# Recognition of a Mycobacterial STAS Domain by a Minibinder

A valine near the end of a helix, flanked in sequence by an arginine and a cysteine, is the landmark of this site on a STAS domain-containing protein from Mycobacteriaceae. The minibinders described here have been neither made nor assayed: their structures and binding effects are all computed.

Target sequence: MSLATGFPTDEPALPRERVRFATTTSARASVMIVTADGELDAANALSLGKHVEGELESASRLVVDLRGLEFFGVQGFSILHRINVMCSRYSVNWVVLAGTEVDRVLRVCDPDGGLPVANSMEAAVATVTRPPRSHLRLVTSR

Starting binder, 83 residues: HSKGKRRVSMLIYRRGGYLVAEGVVKKGDEFKLYDISAKSLEELKKIVVEKVSKENGLDEEEVKKFLEKVEKNPYYYEAPLPA

Modelled complex:
Amino acid sequence: MSLATGFPTDEPALPRERVRFATTTSARASVMIVTADGELDAANALSLGKHVEGELESASRLVVDLRGLEFFGVQGFSILHRINVMCSRYSVNWVVLAGTEVDRVLRVCDPDGGLPVANSMEAAVATVTRPPRSHLRLVTSR
Amino acid sequence: HSKGKRRVSMLIYRRGGYLVAEGVVKKGDEFKLYDISAKSLEELKKIVVEKVSKENGLDEEEVKKFLEKVEKNPYYYEAPLPA
């Protein structure tokens, strides 16, 4: 037991089934919205990736709404990074709608802002329904 | 990206009676993630120094100096470190 001081390794204060996913489609903007609620950690982070991957074949615009997460661990960043690569490969305009937990991890793992992030559902939908700006790809590399 | 160095970012915070260090070490396009918990800051720092230095070819004293900056920049810091 690497933690000898009073905290059990299986953390009995946290439920075993800890995260749910739902997918809806906004009829107005043809935007697929994947929502996650609960706690996303190393034990279940891959399930977010699998859920999103299963939906990408039918979407060109994706919002991943993570505002309902009560916990988001750093292994979730690996999944967001994987989603970013998949969306780029399949020409899906996407954004993560981050809450406090996700913002904490992105501050650590994505300080340069490589992932697309929005602060409200309105902003998220606006972002994914706009054509990408070409100057955001690459301005002069200086 | 920086070349010839490892970019290290780390945040230390409290969760459920533990101190948690969440971090990333980047080398080019690759990264290693860290999620380390301990009951005391001294124990946490010892584990972080050992794992991060060994896994990334970093000098332990450089990792210790980095952690001092994390503590002083209230618990978040990032910097390139020499490998």

The starting binder lays three strands across the site. On the first, Ser9, Leu11 and Tyr13 cover target Val108 and Arg104, while Arg15 rests against target Phe71. On the second, Glu22 pairs with target Arg104, and Val24 and Lys26 meet target Cys109. The third presents Phe31 and Leu33 to the target helix bearing Val74, Phe77 and His81.

Each variant is made from, and compared with, the best design so far, called the template.

## 1. Arg15 to Ala, Val24 to Glu, Tyr34 to Val and Lys39 to Arg

These four substitutions seem to hurt predicted binding. The variant has no reliable pose, so only the old contacts offer clues. Alanine is probably too short to replace Arg15 against target Phe71, and glutamate puts a charge where Val24 meets target Cys109. Binder Tyr34 and Lys39 have little or no contact to lose, but no single substitution can be blamed.

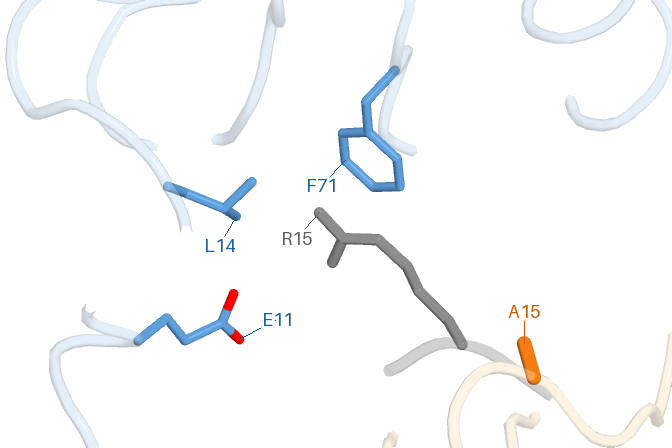
Arg15 to Ala, overlaid on the template pose near target Phe71, with the old side chain gray, the new one orange and target residues blue. In every panel, a dashed line is a polar contact in that particular model; the discussion ignores those that don't recur across predictions.

## 2. Asp35 to Glu

Carrying Asp35 to Glu, the binder is predicted to bind less well than the template. Asp35, on the third strand, only grazes target Val74. Glutamate keeps the charge and adds one methylene group, yet the variant cannot be placed with confidence. So faint an original contact does not explain the loss.

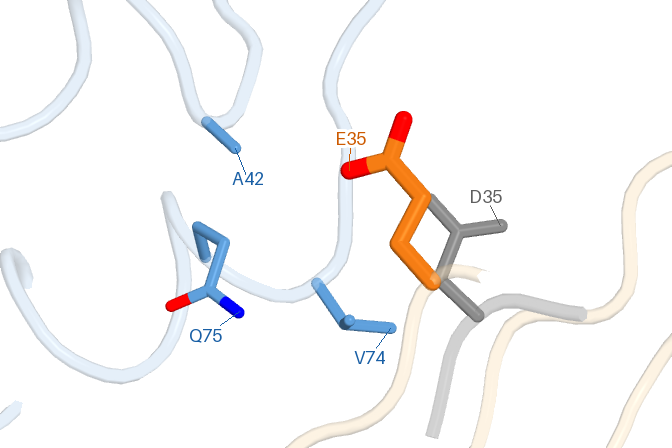
Asp35 to Glu, with target Ala42, Val74 and Gln75.

## 3. Val24 to Pro, Lys26 to Tyr, Phe31 to Trp and Leu33 to Gln

This set is a predicted loss for binding, and its pose is uncertain. In the template, Val24 and Lys26 engage target Cys109, Phe31 lies against target Phe77 and His81, and Leu33 covers target Val74 and Gln75. Proline suits strands poorly, tryptophan needs more room and glutamine makes a hydrophobic contact polar. Any of the four changes could contribute.

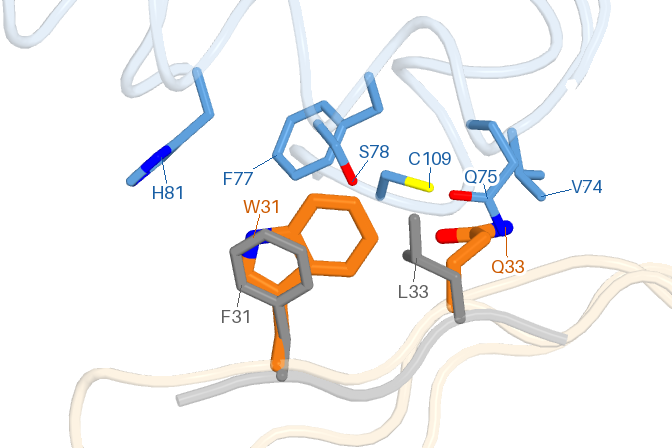
Phe31 to Trp and Leu33 to Gln, overlaid on the template pose with target Val74, Phe77 and His81.

## 4. Ser9 to Arg

Ser9 to Arg gives a far better binder in the prediction. Serine, on the first strand, touches target Val108 and hydrogen-bonds to its backbone. Arginine keeps both interactions, adds a hydrogen bond to the backbone of target Arg107 and reaches target Pro111. The likely advantage is a long side chain that can deliver hydrogen-bond donors to the carbonyls exposed at a helix end.

Elsewhere, binder Leu33 gains contact with target Phe77 and binder Asp35 with target Val74, while binder Tyr76 eases away from target Val108. This variant becomes the template.

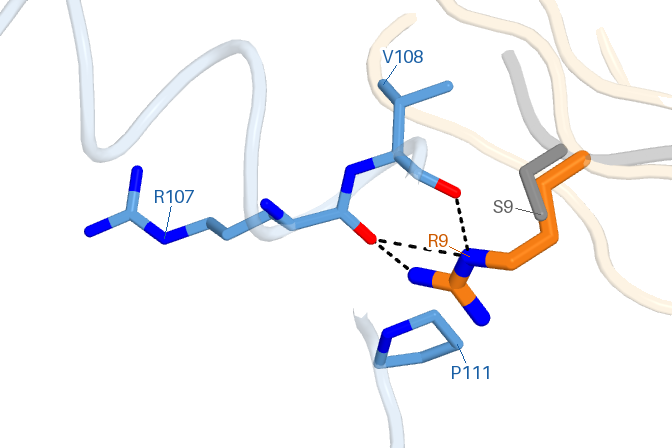
Ser9 to Arg, with target Arg107, Val108 and Pro111.

## 5. Met10 to Lys

For Met10 to Lys, the computed verdict is a severely impaired binder. Met10 only brushes target Val108, and the variant has no dependable pose, so contacts leave the result unexplained. Because side chains alternate sides along a strand, Met10 may face the binder's own core, where a charge would be costly.

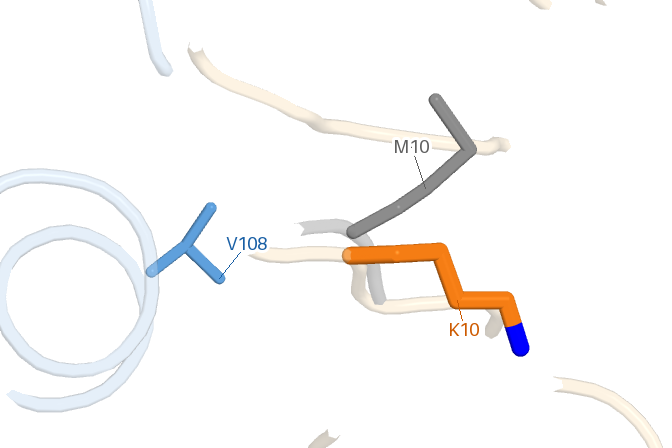
Met10 to Lys, overlaid on the template pose beside target Val108.

## 6. Glu22 to Trp

In the presence of Glu22 to Trp, modelled binding appears greatly diminished. Glu22 lies against target Val74 and forms a salt bridge with target Arg104. Tryptophan cannot make that bridge, and its large ring may not fit between the two helices, although no clear pose emerges to confirm a clash.

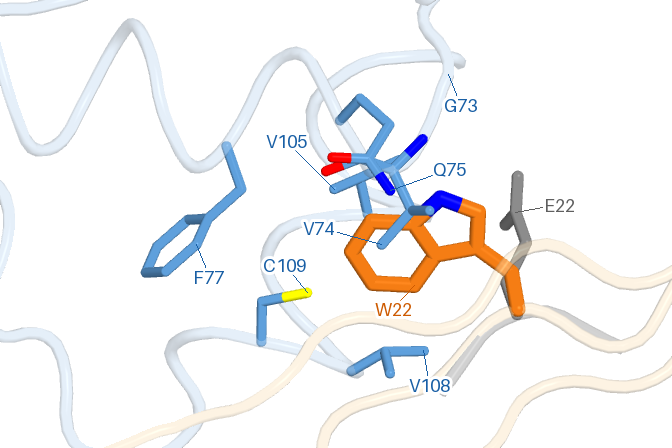
Glu22 to Trp, overlaid on the template pose with target Val74, Phe77, Val105 and Val108.

## 7. Arg7 to Leu, Arg9 to Lys, Leu11 to Ala and Arg14 to Lys

Together these substitutions seem to hurt predicted binding badly, leaving the pose unresolved. Binder Arg7 and Arg14 have no persistent target contact, so suspicion falls on the other two positions. Lysine keeps the charge of Arg9 but lacks its broad hydrogen-bonding guanidinium group, and alanine removes most of the surface that Leu11 offers to target Arg104 and Val108.

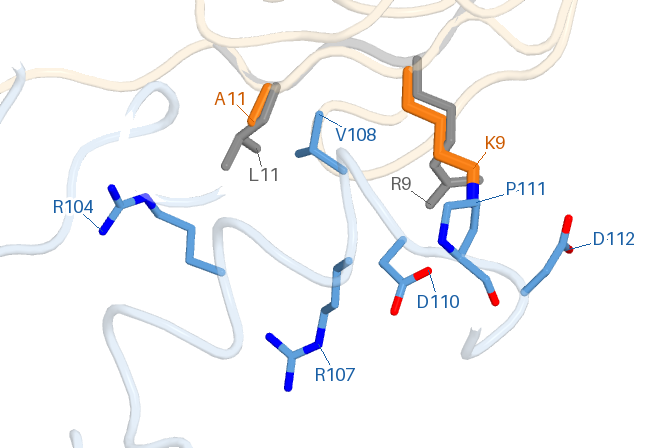
Arg9 to Lys and Leu11 to Ala, overlaid on the template pose with target Arg104, Arg107, Val108 and Pro111.

## 8. Leu33 to His

With Leu33 to His, the binder is expected to bind much more weakly than the template. Leu33 nestles against target Val74, Gln75 and Phe77, a mostly hydrophobic patch. The variant finds no convincing placement, and a flat, polar imidazole is plausibly a poor replacement for leucine in both shape and chemistry.

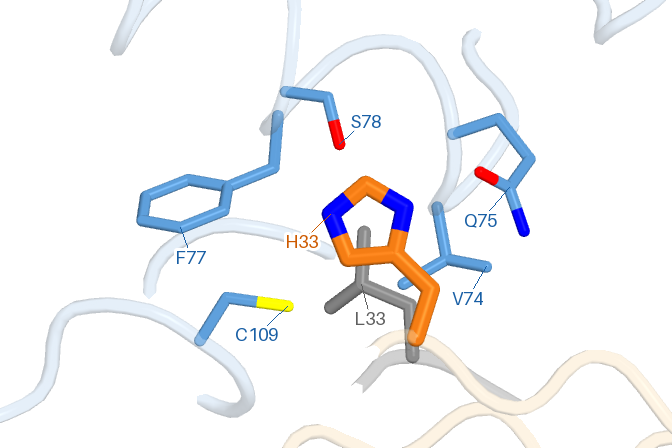
Leu33 to His, overlaid on the template pose with target Val74, Gln75 and Phe77.

## 9. Arg9 to Trp and Arg14 to Ile

This pair is a large predicted loss for binding. No trustworthy pose results, but a rigid indole is unlikely to reproduce the hydrogen bonds from Arg9 to the backbone of target Arg107 and Val108. Binder Arg14 does not steadily touch the target, though its replacement could act through the fold.

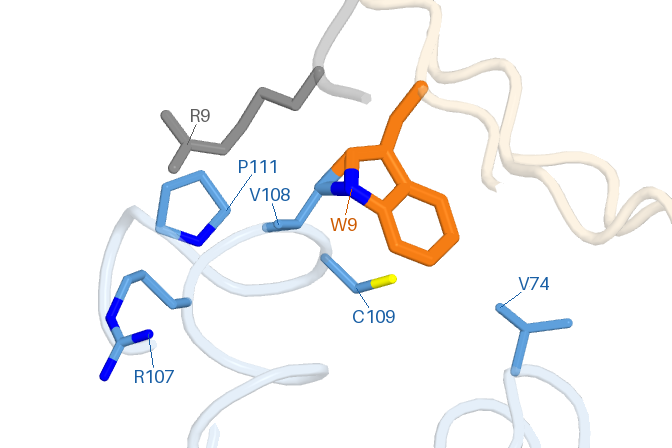
Arg9 to Trp, with target Arg107, Val108 and Pro111.

## 10. Arg15 to Gln and Leu33 to Ser

Arg15 to Gln with Leu33 to Ser yields a far worse binder, as computed. Both side chains become shorter, one opposite target Phe71 and the other opposite target Val74, Gln75 and Phe77. Lost packing is a reasonable inference, but the new pose is unreliable and the two effects cannot be separated.

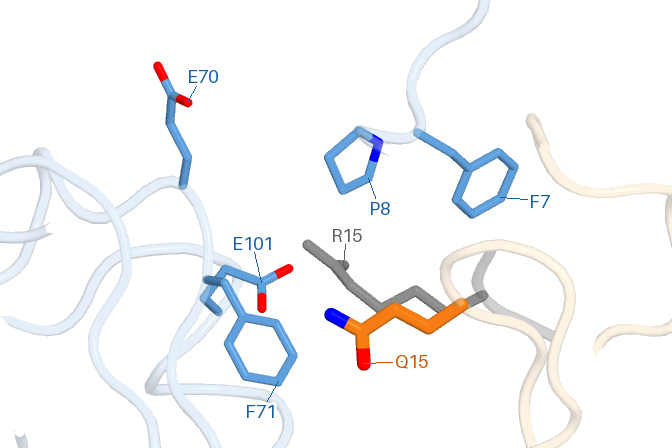
Arg15 to Gln, overlaid on the template pose with target Glu70, Phe71 and Glu101.

## 11. Tyr75 to Asp

The predicted verdict on Tyr75 to Asp is an impaired binder. Neither residue at this loop position holds a target contact, and the differences lie elsewhere. Binder Arg15 gains a salt bridge with target Glu39, but Leu11 leaves target Arg104, Leu33 leaves target Phe77, and Lys26 loses its hydrogen bond to the backbone of target Cys109. These losses apparently outweigh the new ion pair.

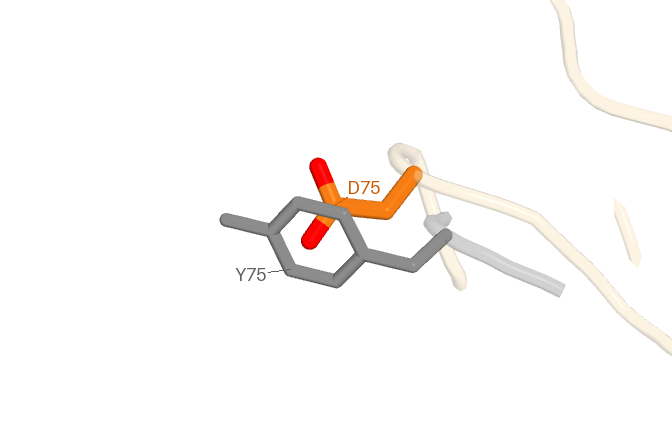
Tyr75 to Asp, with no target residue near enough to be drawn.

## 12. Arg7 to Tyr, Arg14 to Pro, Glu22 to Gln and Tyr75 to Asp

With these four substitutions present, modelled binding appears enhanced. Tyr7 rests on target Pro111, a common pairing of rings, where arginine makes no lasting contact. Gln22 stays against target Val74 and trades the salt bridge with target Arg104 for a hydrogen bond to the backbone of target Phe72; its amide, unlike a carboxylate, can donate as well as accept. Asp75 now pairs with target Arg107, while Pro14 stays out of the interface.

Binder Arg15 also bridges to target Glu39, Asp35 bonds to the backbone of target Val74, Leu33 exchanges target Gln75 for Cys109, and Lys26 loses its backbone bond to that cysteine. No one substitution earns the credit, and Asp75, unfavorable alone, may depend on its companions. All four enter the template.

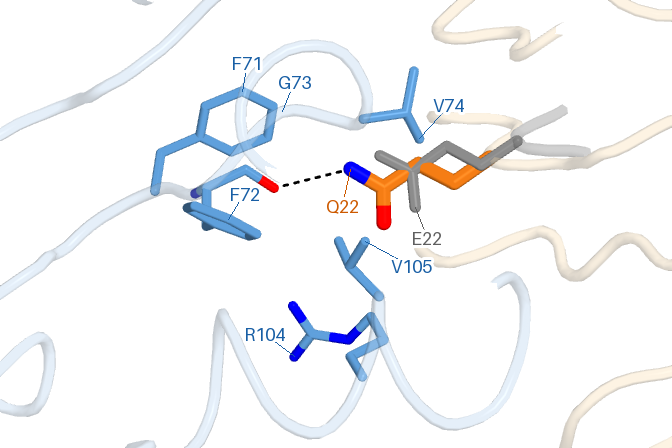
Glu22 to Gln, with target Phe72, Val74 and Arg104.

## 13. Arg9 to Phe, Tyr13 to Glu, Gln22 to Ala and Phe31 to Met

These changes seem to do great harm to predicted binding, and no well-defined pose remains. The side chains of Phe9 and Ala22 cannot hydrogen-bond to the target backbone as their predecessors do. The other two substitutions remove aromatic rings that lie against target Arg104 and Phe77. The damage may well be shared.

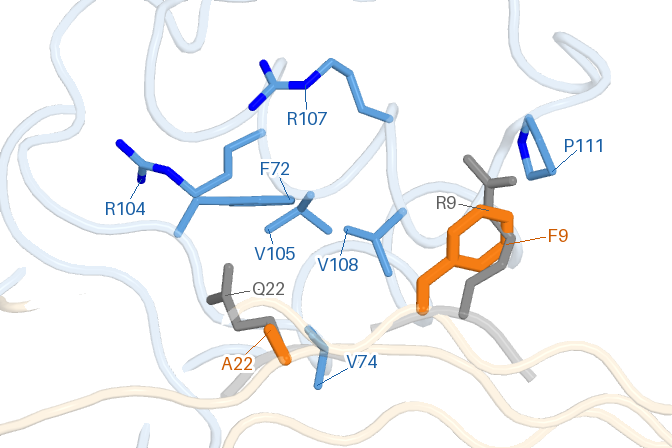
Arg9 to Phe and Gln22 to Ala, overlaid on the template pose with target Phe72, Val74, Arg107 and Val108.

## 14. Pro14 to Arg and Asp35 to Glu

Carrying Pro14 to Arg and Asp35 to Glu, the binder improves on the template in predicted binding. Glu35 keeps the packing and backbone hydrogen bond at target Val74 and extends to target Phe71 and Gly73. Restored Arg14 has no steady target contact, but removing proline may steady the first strand.

Asp35 to Glu alone is unfavorable in the starting binder. Its extra reach may pay only once this position is seated against target Val74, or the gain may come from position 14. Both substitutions are carried forward.

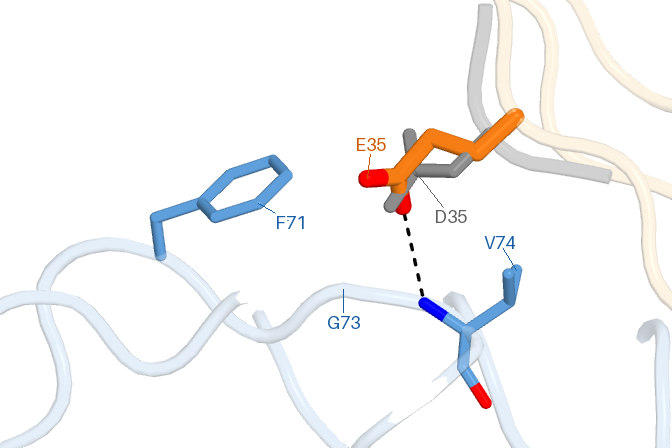
Asp35 to Glu, with target Phe71, Gly73 and Val74.

## 15. Leu33 to Ile and Tyr34 to Trp

This pair is a heavy loss for computed binding, with the placement left in doubt. Isoleucine is as hydrophobic as leucine but branches nearer the backbone, which may spoil the fit against target Val74 and Phe77. Binder Tyr34 only skims target Val74, though a bulkier tryptophan could disturb the binder's own packing.

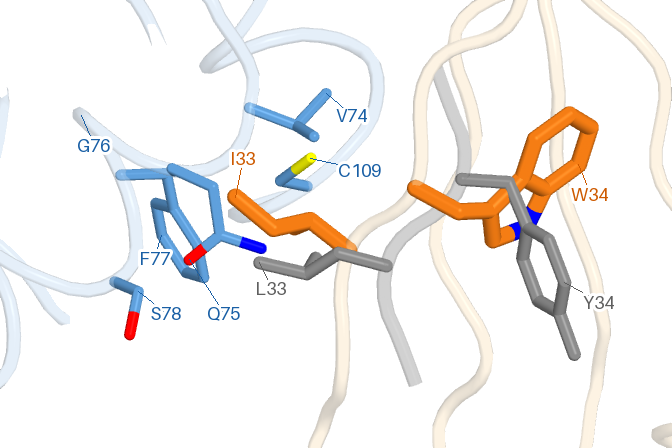
Leu33 to Ile and Tyr34 to Trp, overlaid on the template pose with target Val74, Gln75 and Phe77.

## 16. Arg9 to Ile, Arg15 to Ala, Phe31 to Ala and Tyr76 to Arg

The prediction for this combination: a much worse binder. It has no credible pose, and it lacks the side chains that bond to the backbone of target Arg107 and Val108, pair with target Glu39, and cover target Phe77 and His81. Binder Arg76 may also bring a like charge near target Arg107, which tyrosine touches only lightly. The individual costs are unknown.

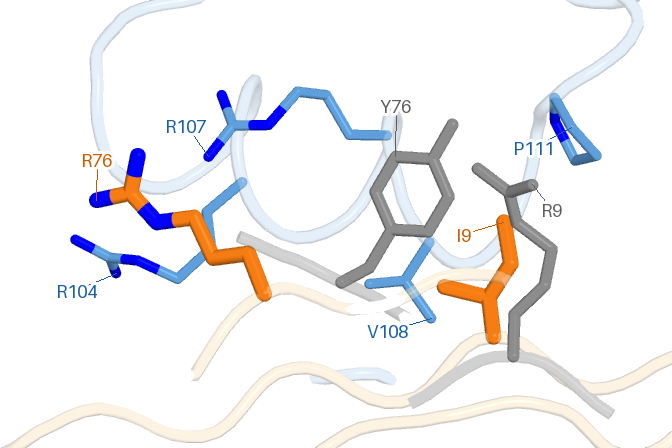
Arg9 to Ile and Tyr76 to Arg, overlaid on the template pose with target Arg107, Val108 and Pro111.

## 17. Gln22 to Ala, Phe31 to Met, Glu35 to Asp and Asp75 to Tyr

The computed verdict on this variant is a greatly impaired binder. Contacts thin at every substituted position. Ala22 loses the hydrogen bond to target Phe72, and Met31 leaves target His81 and scarcely reaches Phe77. Asp35 retains only packing against target Val74, while Tyr75 touches target Arg107 without a salt bridge. The result probably reflects these losses together.

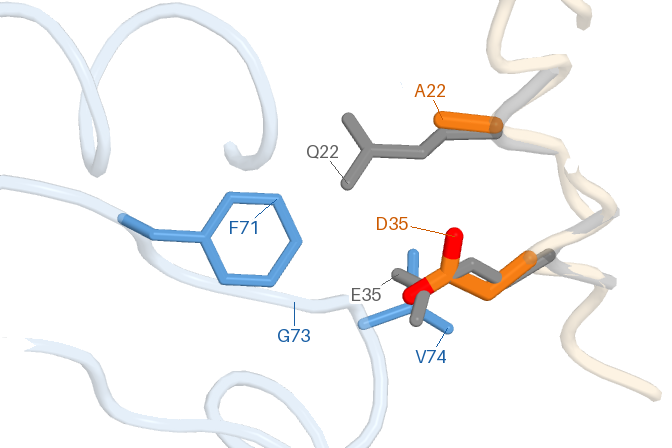
Gln22 to Ala and Glu35 to Asp, with the template overlaid on the new pose near target Phe71, Gly73 and Val74.

## 18. Leu11 to Phe

In the presence of Leu11 to Phe, predicted binding appears sharply reduced. Phenylalanine still meets target Arg104 and Val108, but the binder shifts, presumably to accommodate the ring. Binder Tyr13 gains contact with target Phe71 and a hydrogen bond to target Glu101. Against that, Glu35 loses its packing on target Val74, and Arg15 approaches the like charge of target Arg18.

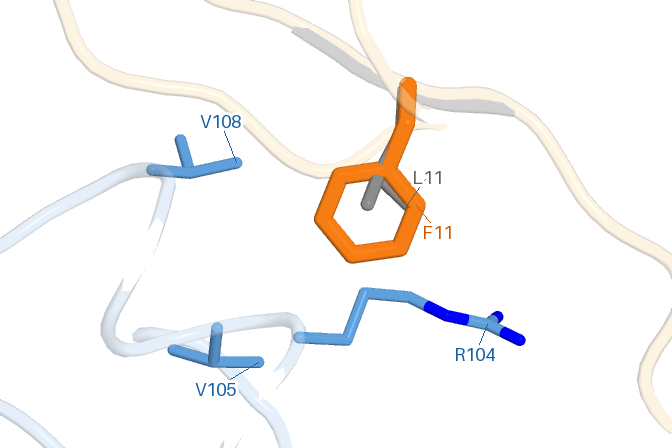
Leu11 to Phe, with the template overlaid on the new pose near target Arg104, Val105 and Val108.

## 19. His1 to Tyr and Tyr13 to Leu

These two substitutions seem to hurt modelled binding severely. Tyr1 gives up the contact that histidine makes with target Pro111, while Leu13 keeps target Arg104 and adds Phe71. Binder Arg15 now lies against target Glu39 and Asp41 but also near target Arg18, and Glu35 loses its packing on target Phe71 and Val74. As in the preceding variant, repulsion and a loosened Glu35 may outweigh the added contacts.

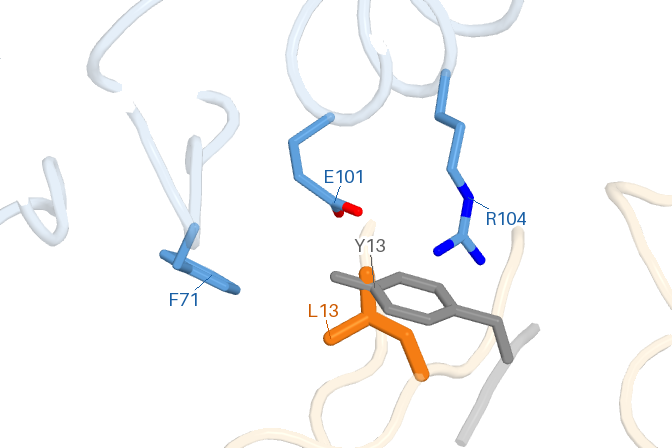
Tyr13 to Leu, with target Phe71, Glu101 and Arg104.

## What the target asks of a binder

The best design is variant 14, which has a confidently modelled interface and is predicted to bind far better than the starting binder. It carries Arg7 to Tyr, Ser9 to Arg, Glu22 to Gln, Asp35 to Glu and Tyr75 to Asp.

Final sequence: HSKGKRYVRMLIYRRGGYLVAQGVVKKGDEFKLYEISAKSLEELKKIVVEKVSKENGLDEEEVKKFLEKVEKNPDYYEAPLPA

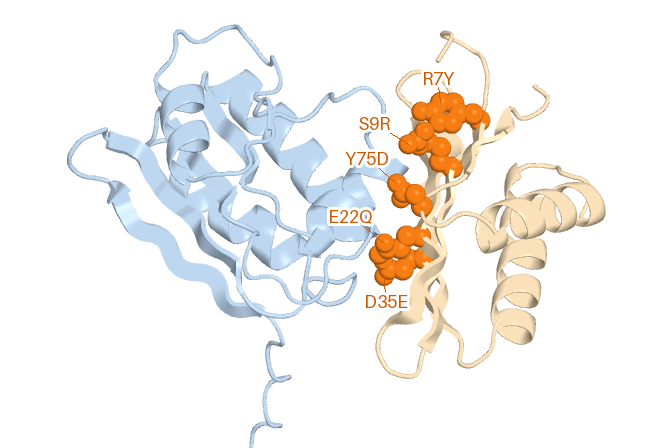
The whole final complex, with the target pale blue, the binder pale orange and side chains that differ from the start as orange spheres.

The predictions favor a closely fitted hydrophobic center. Binder Leu11 and Val24 cover target Val108, while Leu33 and Phe31 cover target Val74, Phe77 and His81. At the margins, binder Tyr13 lies against target Arg104, and His1 and Tyr7 against target Pro111.

They also favor long polar side chains that reach the target's backbone. Binder Arg9, bonded to target Arg107 and Val108, is the clearest case and the only gain traced to a single substitution. Gln22 at target Phe72 and Glu35 at target Val74 follow the same principle, though they are favored only in combinations. Complementary charges complete the interface, with binder Arg15 opposite target Glu39 and binder Asp75 opposite target Arg107.

The predictions disfavor large rings at binder positions 11 and 22, lysine at 10 and histidine at 33, as well as every tried combination that replaces Arg9, Arg15, Phe31 or Leu33. Shifts that bring binder Arg15 near target Arg18 also accompany losses. Context matters too: binder Glu35 and Asp75 each weaken predicted binding when introduced alone into an earlier template, yet both belong to the most favored design.